# Mutating an antibody Fv against a heavy-metal-associated domain

The target is a heavy-metal-associated domain-containing protein from Staphylococcus auricularis.

Target sequence: MKQTKTIYLEPVKDQTEGEHIETTLTHLIGADRVAFNDNPDEIEIEFDTPMNLNTLEKTVYDLGCTVLY

Starting Fv, numbered sequentially along each chain: VH: EVQLQQSGPELVKPGASVKISCKASGYDFIDKGMNWMKQSPEKSLEWIGEINPKFLRTTDNQKFKAKATLTVDKSSSTAYMQLKSLTSEDSAVYYCARVPFKYWGQGTSVTVSS VL: DIVLTQSPASLAVSLGQRATISCRASESVEYYGNNVLQWYQQKPGQPPKVLIYAATYLQSGVPARFSGSGSGTDFSLNIHPVEEDDIAMYFCQQQKPFPYTFGGGTKLEIK

Predicted complex (target, then binder):
């Protein structure tokens, strides 16, 4: 089922880190759209099976970010 | 509905260049990377590279780095692949495909004849 | 580069029987918790059509007689029962960035 969620994180340090996170997330299977909107601390993600929010949050954590909620 | 429409067939001489287009519709063009594949006459498939239309960043298969150049025109939602210094080994069908690879263009046949 | 080895290269199966196509990867195709292996059907003059994504998920609109199984490095596509419309080339592909790679293909015929 297609879902849209926002992951809240400590702000990314610069544009390069933000680009890296977006690029990594957009290559995850089931991740349809990933964007830092106007805020460096919010990632909007559209996703579908087999992707889930836990995997997305874990991936953000593994990329070195602090996930807040 | 997502559609990828490629430019028509090319018959070219060795040493020439061609530029193949892939016009996207039915989604926001910058949301997904655009990929290019080569299918040889023996029906093998090879990934050439990906361009991220939002950041204009390319990732190339090293085998094709000297052969293919990927670009986009955001205003027309069109991706391009230029193949240079063509030889008979470049004769193939070339596809654009969007991540995830559910959506493919119809293919562009390139024939390099001496 | 992850090498995908398909077997057999060609396969002839009677109508109504089972066809099984193997795809073996030289290393794991697991990427952030998912086996990023896809199966395609390709008929002459057409682009590849996705049948199975993430190794085991049936693509919407694809008949249930297609199924995928496996994990890690060993994967299979099953077609049961085989119908005449299934005459085609079949490819596996792994989508672990980068580079993406394809299997060499399997031709399915009806005998």

All structures and binding changes here are computed predictions, not measurements.

## The first heavy-chain and light-chain loops

Trial 1 makes heavy-chain K32R. Lys32 hydrogen-bonds to the backbone of target Ala31 and Asp32 and rests against the latter. Predicted summary for K32R: a neutral change. Arginine keeps the Asp32 contacts but trades the Ala31 bond for a salt bridge to target Glu46, apparently an even exchange. The starting design remains the incumbent, the best so far, which only an improvement replaces.

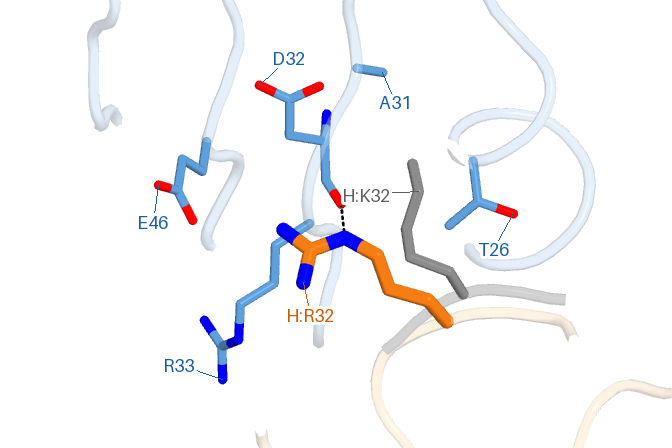
Heavy-chain K32R near target Ala31, Asp32 and Glu46, with the old side chain gray, the new one orange and target residues blue. Here and below, any dashes link polar atoms that lie close in one sampled model; the text counts only contacts that most of the models share.

Trial 2 makes light-chain N34F, where Asn34 touches target Ile29 and Pro50. Carrying N34F, the binder is predicted to bind better than the incumbent. Phenylalanine keeps both contacts and reaches target Met51, while light-chain Ala54 settles against target Ile29. An aromatic ring probably suits this nonpolar loop better than a polar amide. N34F is carried forward.

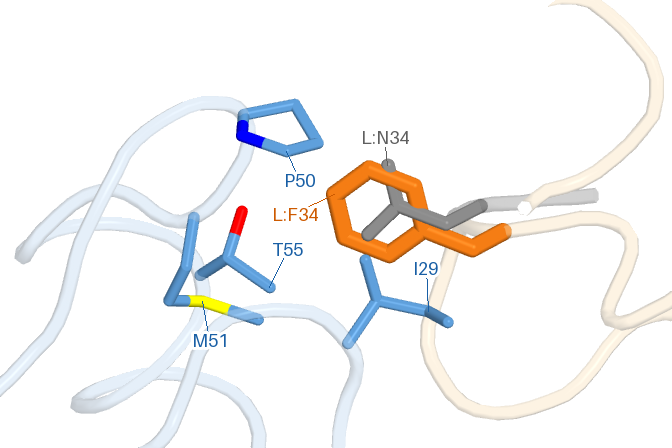
Light-chain N34F beside target Ile29, Pro50 and Met51.

## The light chain around target His27

Trial 3 makes light-chain F34H/P97T. Phe34 covers target Ile29, Pro50 and Met51, and Pro97 lies against target His27. Note: F34H/P97T is expected to weaken the complex greatly. The variant cannot be placed reliably, so its contacts are unknown. A more polar ring at 34, a looser loop without proline, or both could be responsible.

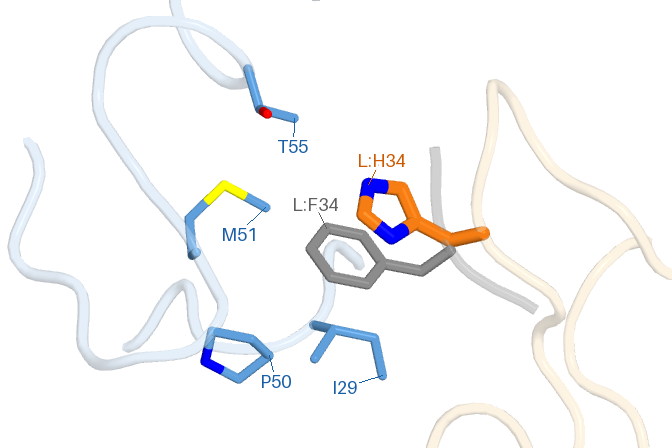
Light-chain F34H, overlaid on the earlier design's pose, with target Ile29, Pro50 and Met51.

Trial 4 makes light-chain Y100W, replacing a tyrosine that hydrogen-bonds to target His27. Benchmarked against the incumbent, the variant ranks about equally for predicted binding. Tryptophan leans on His27 without that bond. Elsewhere, heavy-chain Asn52 gains a hydrogen bond to target Thr23 and light-chain Pro97 loses contact with His27, among other shifts that may cancel out.

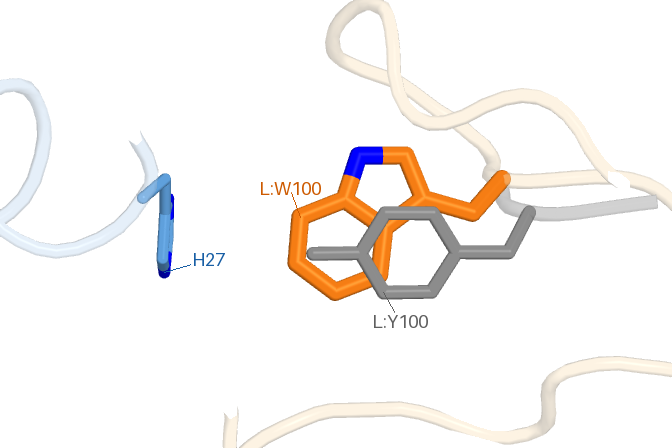
Light-chain Y100W next to target His27.

Trial 5 makes light-chain F98Y, where Phe98 also touches target His27. Effect on affinity, F98Y: essentially none expected. Tyrosine only grazes the histidine, which suggests that close packing from this position contributes little.

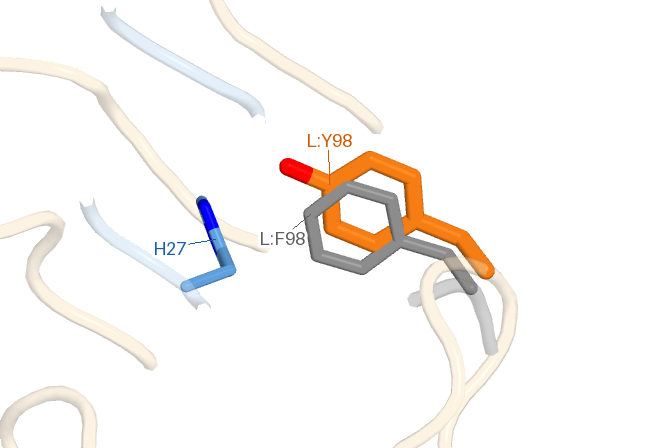
Light-chain F98Y with target His27.

Trial 6 makes light-chain V36R, at a valine resting on target Ile29. The V36R variant is predicted to lose affinity. Arginine still touches Ile29 and adds a hydrogen bond to the backbone of target His27, so the contacts alone do not explain the loss. Confining a long, charged side chain beside a nonpolar patch may cost more than the bond returns.

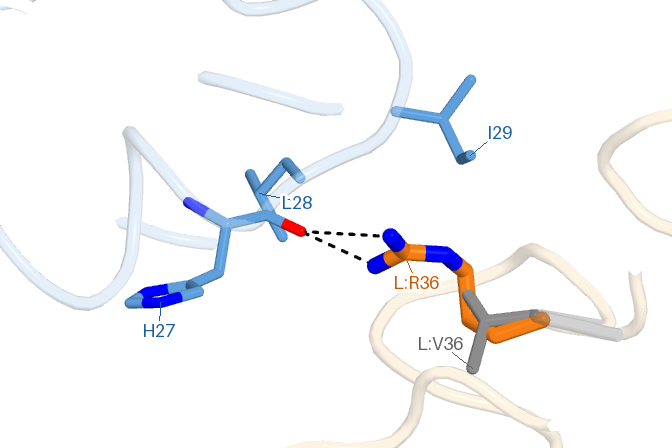
Light-chain V36R near target His27, Leu28 and Ile29.

## Target Leu28, Arg33 and the Pro50 loop

Trial 7 makes light-chain Y31V/Y57H. Tyr31 contacts target Leu28, and Tyr57 contacts target Pro50. Predicted summary for Y31V/Y57H: a setback. Histidine still meets Pro50, but valine hardly reaches Leu28, and light-chain Tyr32 loses target Thr24. Reduced bulk at 31 is a plausible cause, though neither mutation is tested alone.

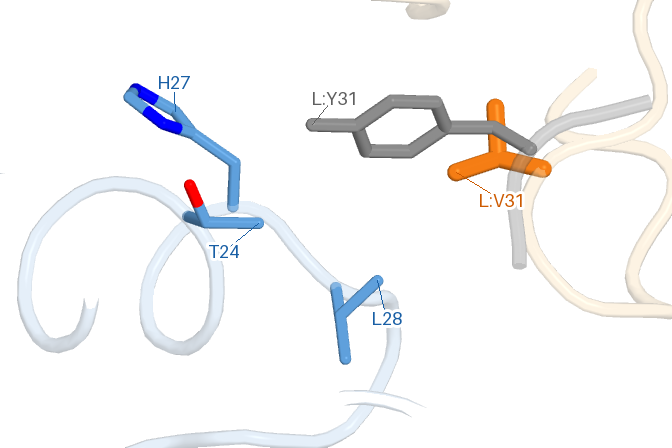
Light-chain Y31V facing target Thr24, His27 and Leu28.

Trial 8 makes heavy-chain D31S, where Asp31 lies against target Arg33. Carrying D31S, the binder is predicted to bind much like the incumbent. Serine merely brushes target Thr26, Asp32 and Arg33. The aspartate probably adds little, despite its complementary charge.

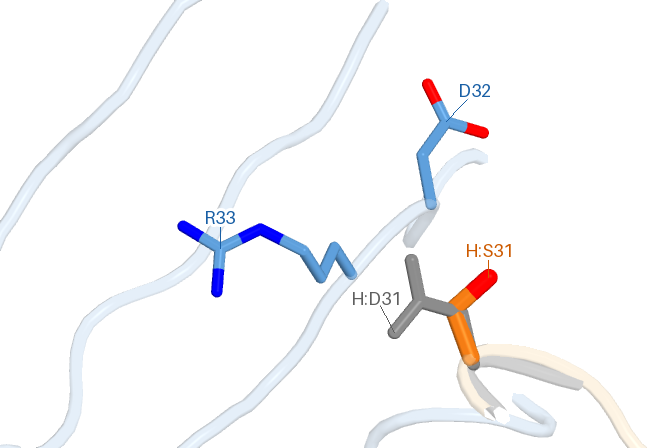
Heavy-chain D31S beside target Asp32 and Arg33.

Trial 9 makes light-chain F34V/Y100D. Phe34 spans target Ile29, Pro50 and Met51, while Tyr100 hydrogen-bonds to target His27. Note: F34V/Y100D is expected to weaken the complex. Aspartate still bonds to His27, but valine retains only Pro50. The pose shifts, with the heavy chain gaining contact at target Glu19 and Thr23 and losing some from Ala31 to Arg33. Lost nonpolar coverage may matter, as may the new charge.

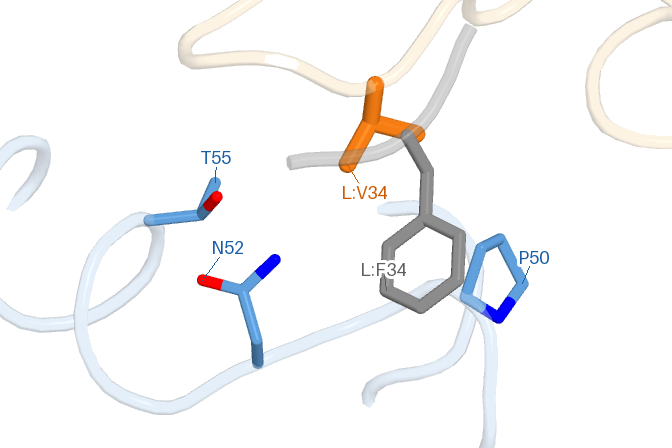
Light-chain F34V near target Pro50, Asn52 and Thr55, with the old binder overlaid on the new pose.

Trial 10 makes light-chain Y57L, at the tyrosine touching target Pro50. Benchmarked against the incumbent, the variant ranks about level for predicted binding. Leucine also sits on Pro50, although light-chain Ala54 loses target Ile29. Nonpolar contact seems sufficient here, without an aromatic ring.

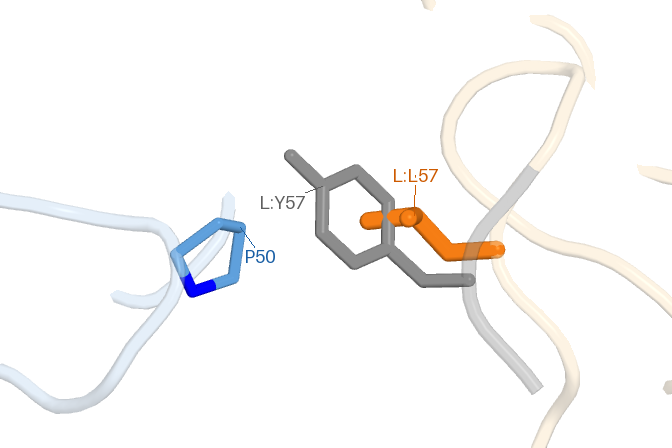
Light-chain Y57L with target Pro50.

Trial 11 makes light-chain Y31A/Y53S. Tyr31 meets target Leu28, and the framework residue Tyr53 meets target Ile29. Predicted effect on affinity, Y31A/Y53S: detrimental. Alanine has no lasting target contact, and serine only skims Ile29 and Pro50. Both short side chains probably leave hydrophobic surface uncovered, but their shares of the loss cannot be separated.

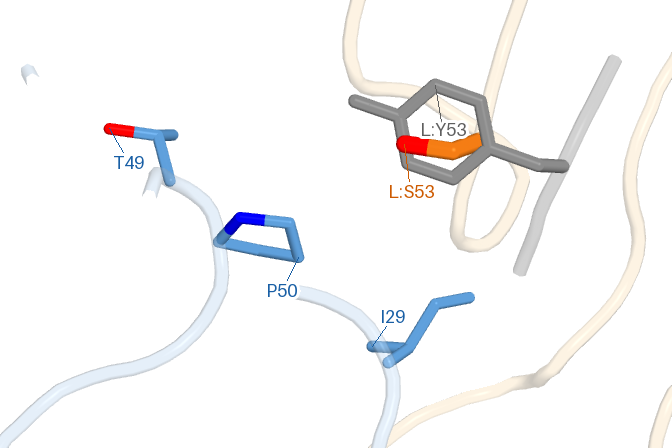
Light-chain Y53S near target Ile29, Thr49 and Pro50.

## Both chains along the target's His27 helix

Trial 12 combines heavy-chain D28E with light-chain P97K. Asp28 has no stable target contact, while Pro97 touches target His27. The D28E/P97K variant is predicted to suffer a large loss of affinity. No dependable pose emerges. Replacing a rigid proline at the interface with a long cation is the likelier cause, though the pairing leaves this unproven.

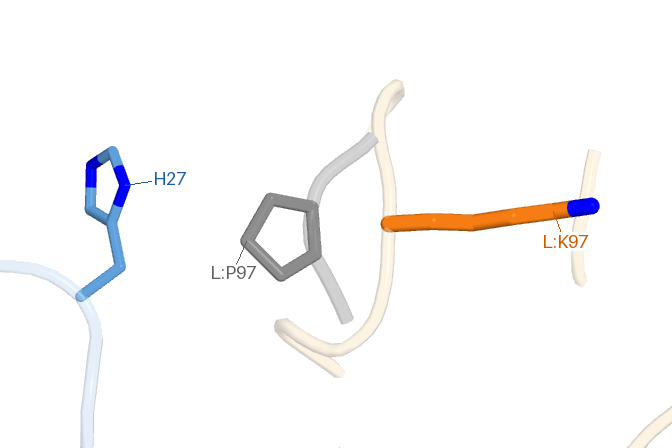
Light-chain P97K with target His27.

Trial 13 makes heavy-chain E50A, at a glutamate that hydrogen-bonds to target His27. Predicted summary for E50A: a large setback. The binding geometry becomes too uncertain to read. Alanine cannot supply the side-chain bond, and because this mutation stands alone, it points to Glu50 as an anchor.

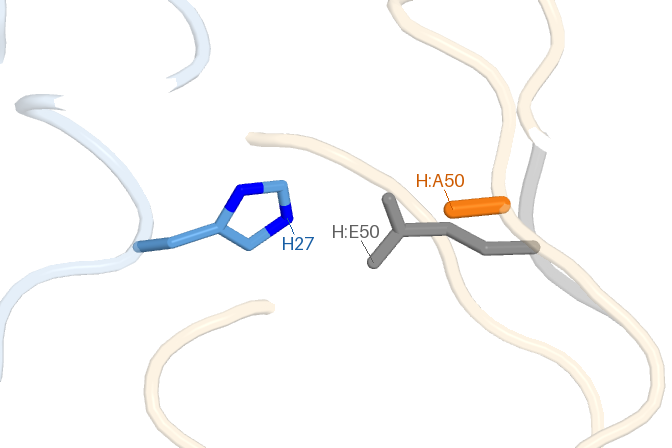
Heavy-chain E50A with target His27.

Trial 14 combines heavy-chain D31Y with light-chain Y31W. The aspartate touches target Arg33, and the tyrosine touches target Leu28. Carrying D31Y/Y31W, the binder is predicted to bind better than the incumbent. Heavy-chain Tyr31 hydrogen-bonds to target Arg33 and lies against it and Ala35, while light-chain Trp31 spreads over target Thr24, His27 and Leu28. Heavy-chain Asn52 also gains a bond to target Thr23, and heavy-chain Lys54 packs against target Glu22. Larger rings plausibly fill both sites better, though neither can take sole credit. Both mutations join the incumbent.

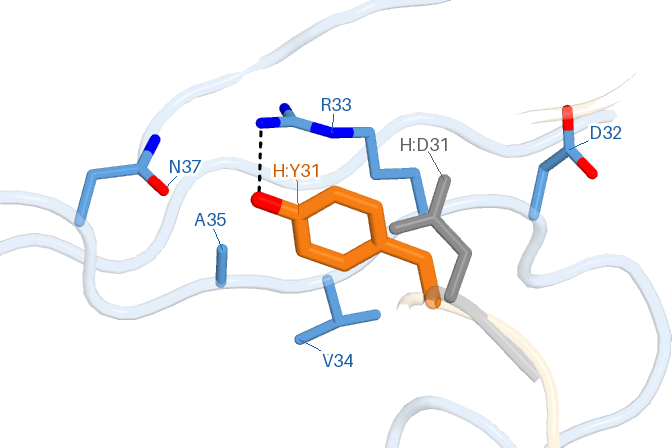
Heavy-chain D31Y along target Asp32, Arg33, Val34 and Ala35.

Trial 15 makes light-chain W31L, replacing the ring that covers target Thr24, His27 and Leu28. Note: W31L is expected to weaken the complex sharply. Leucine holds only Leu28, and the contacts just gained by heavy-chain Asn52 and Lys54 disappear. Hydrophobicity alone seems insufficient, and the broad indole may help seat the whole helix.

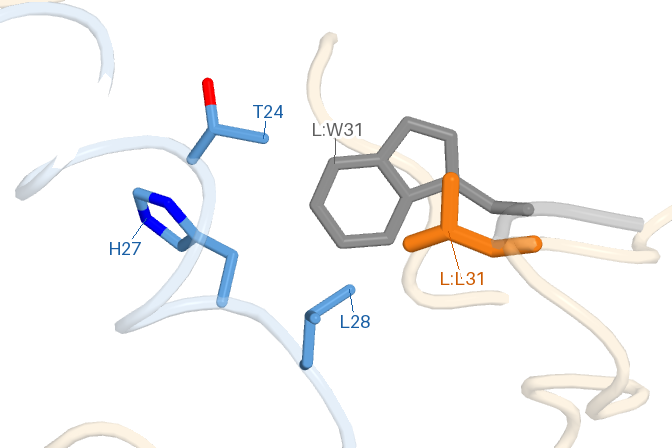
Light-chain W31L facing target Thr24, His27 and Leu28.

Trial 16 combines heavy-chain E50F with light-chain P97S. Both original residues touch target His27, and Glu50 also hydrogen-bonds to it. Benchmarked against the incumbent, E50F/P97S ranks far lower for predicted binding. There is no trustworthy pose to inspect. As with E50A, losing the carboxylate could be enough, so the cost of the serine remains unknown.

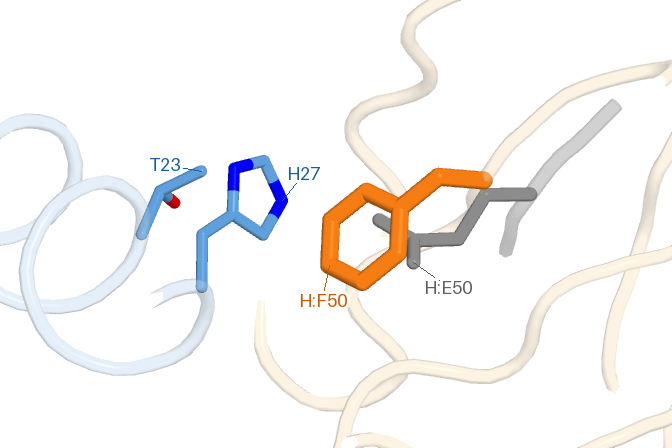
Heavy-chain E50F near target Thr23 and His27.

Trial 17 makes heavy-chain P100N in CDR-H3, where Pro100 has no persistent target contact. Predicted effect on affinity, P100N: beneficial. Asparagine hydrogen-bonds to the backbone of target His27. It can donate hydrogen bonds, which proline cannot, and so probably puts an idle position to use. P100N is kept.

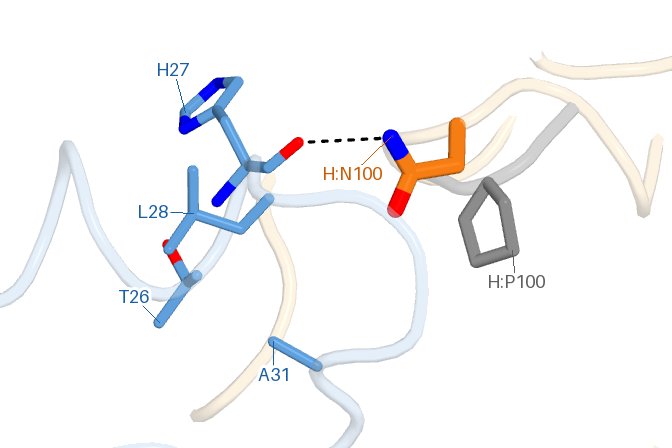
Heavy-chain P100N among target Thr26, His27, Leu28 and Ala31.

## The whole interface

The best design overall carries heavy-chain D31Y/P100N and light-chain Y31W/N34F. Its predicted binding is far better than that of the starting design, with moderate confidence in the modelled interface.

Final sequence: VH: EVQLQQSGPELVKPGASVKISCKASGYDFIYKGMNWMKQSPEKSLEWIGEINPKFLRTTDNQKFKAKATLTVDKSSSTAYMQLKSLTSEDSAVYYCARVNFKYWGQGTSVTVSS VL: DIVLTQSPASLAVSLGQRATISCRASESVEWYGFNVLQWYQQKPGQPPKVLIYAATYLQSGVPARFSGSGSGTDFSLNIHPVEEDDIAMYFCQQQKPFPYTFGGGTKLEIK

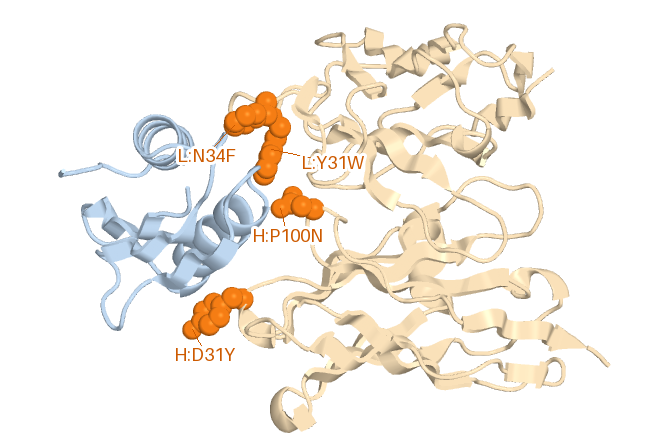
The final complex, with the target pale blue, the binder pale orange and side chains that differ from the start as orange spheres.

The predictions favor a binder that surrounds target His27 with polar partners: heavy-chain Glu50 for its side chain and heavy-chain Asn100 for its backbone. Light-chain Tyr100 also bonds to it, although tryptophan does about as well. Light-chain Pro97 is prudent to keep, since every variant lacking it fares far worse, though always alongside another mutation.

On the target's nonpolar surface, they favor broad aromatic side chains: light-chain Trp31 over target Thr24, His27 and Leu28, and light-chain Phe34 over target Ile29, Pro50 and Met51, supported by light-chain Val36 and Tyr53. Heavy-chain Tyr31 fits against target Arg33, though its own contribution is not isolated. Heavy-chain Lys54 and Arg57 form salt bridges with target Glu22 and Glu19, respectively, but remain untested.

The modelled interface tolerates heavy-chain K32R and light-chain F98Y or Y57L without benefit. The predictions argue against removing heavy-chain Glu50, placing arginine at light-chain 36 or shrinking light-chain 31, and, less directly, against smaller or more polar side chains at light-chain 34 and 53.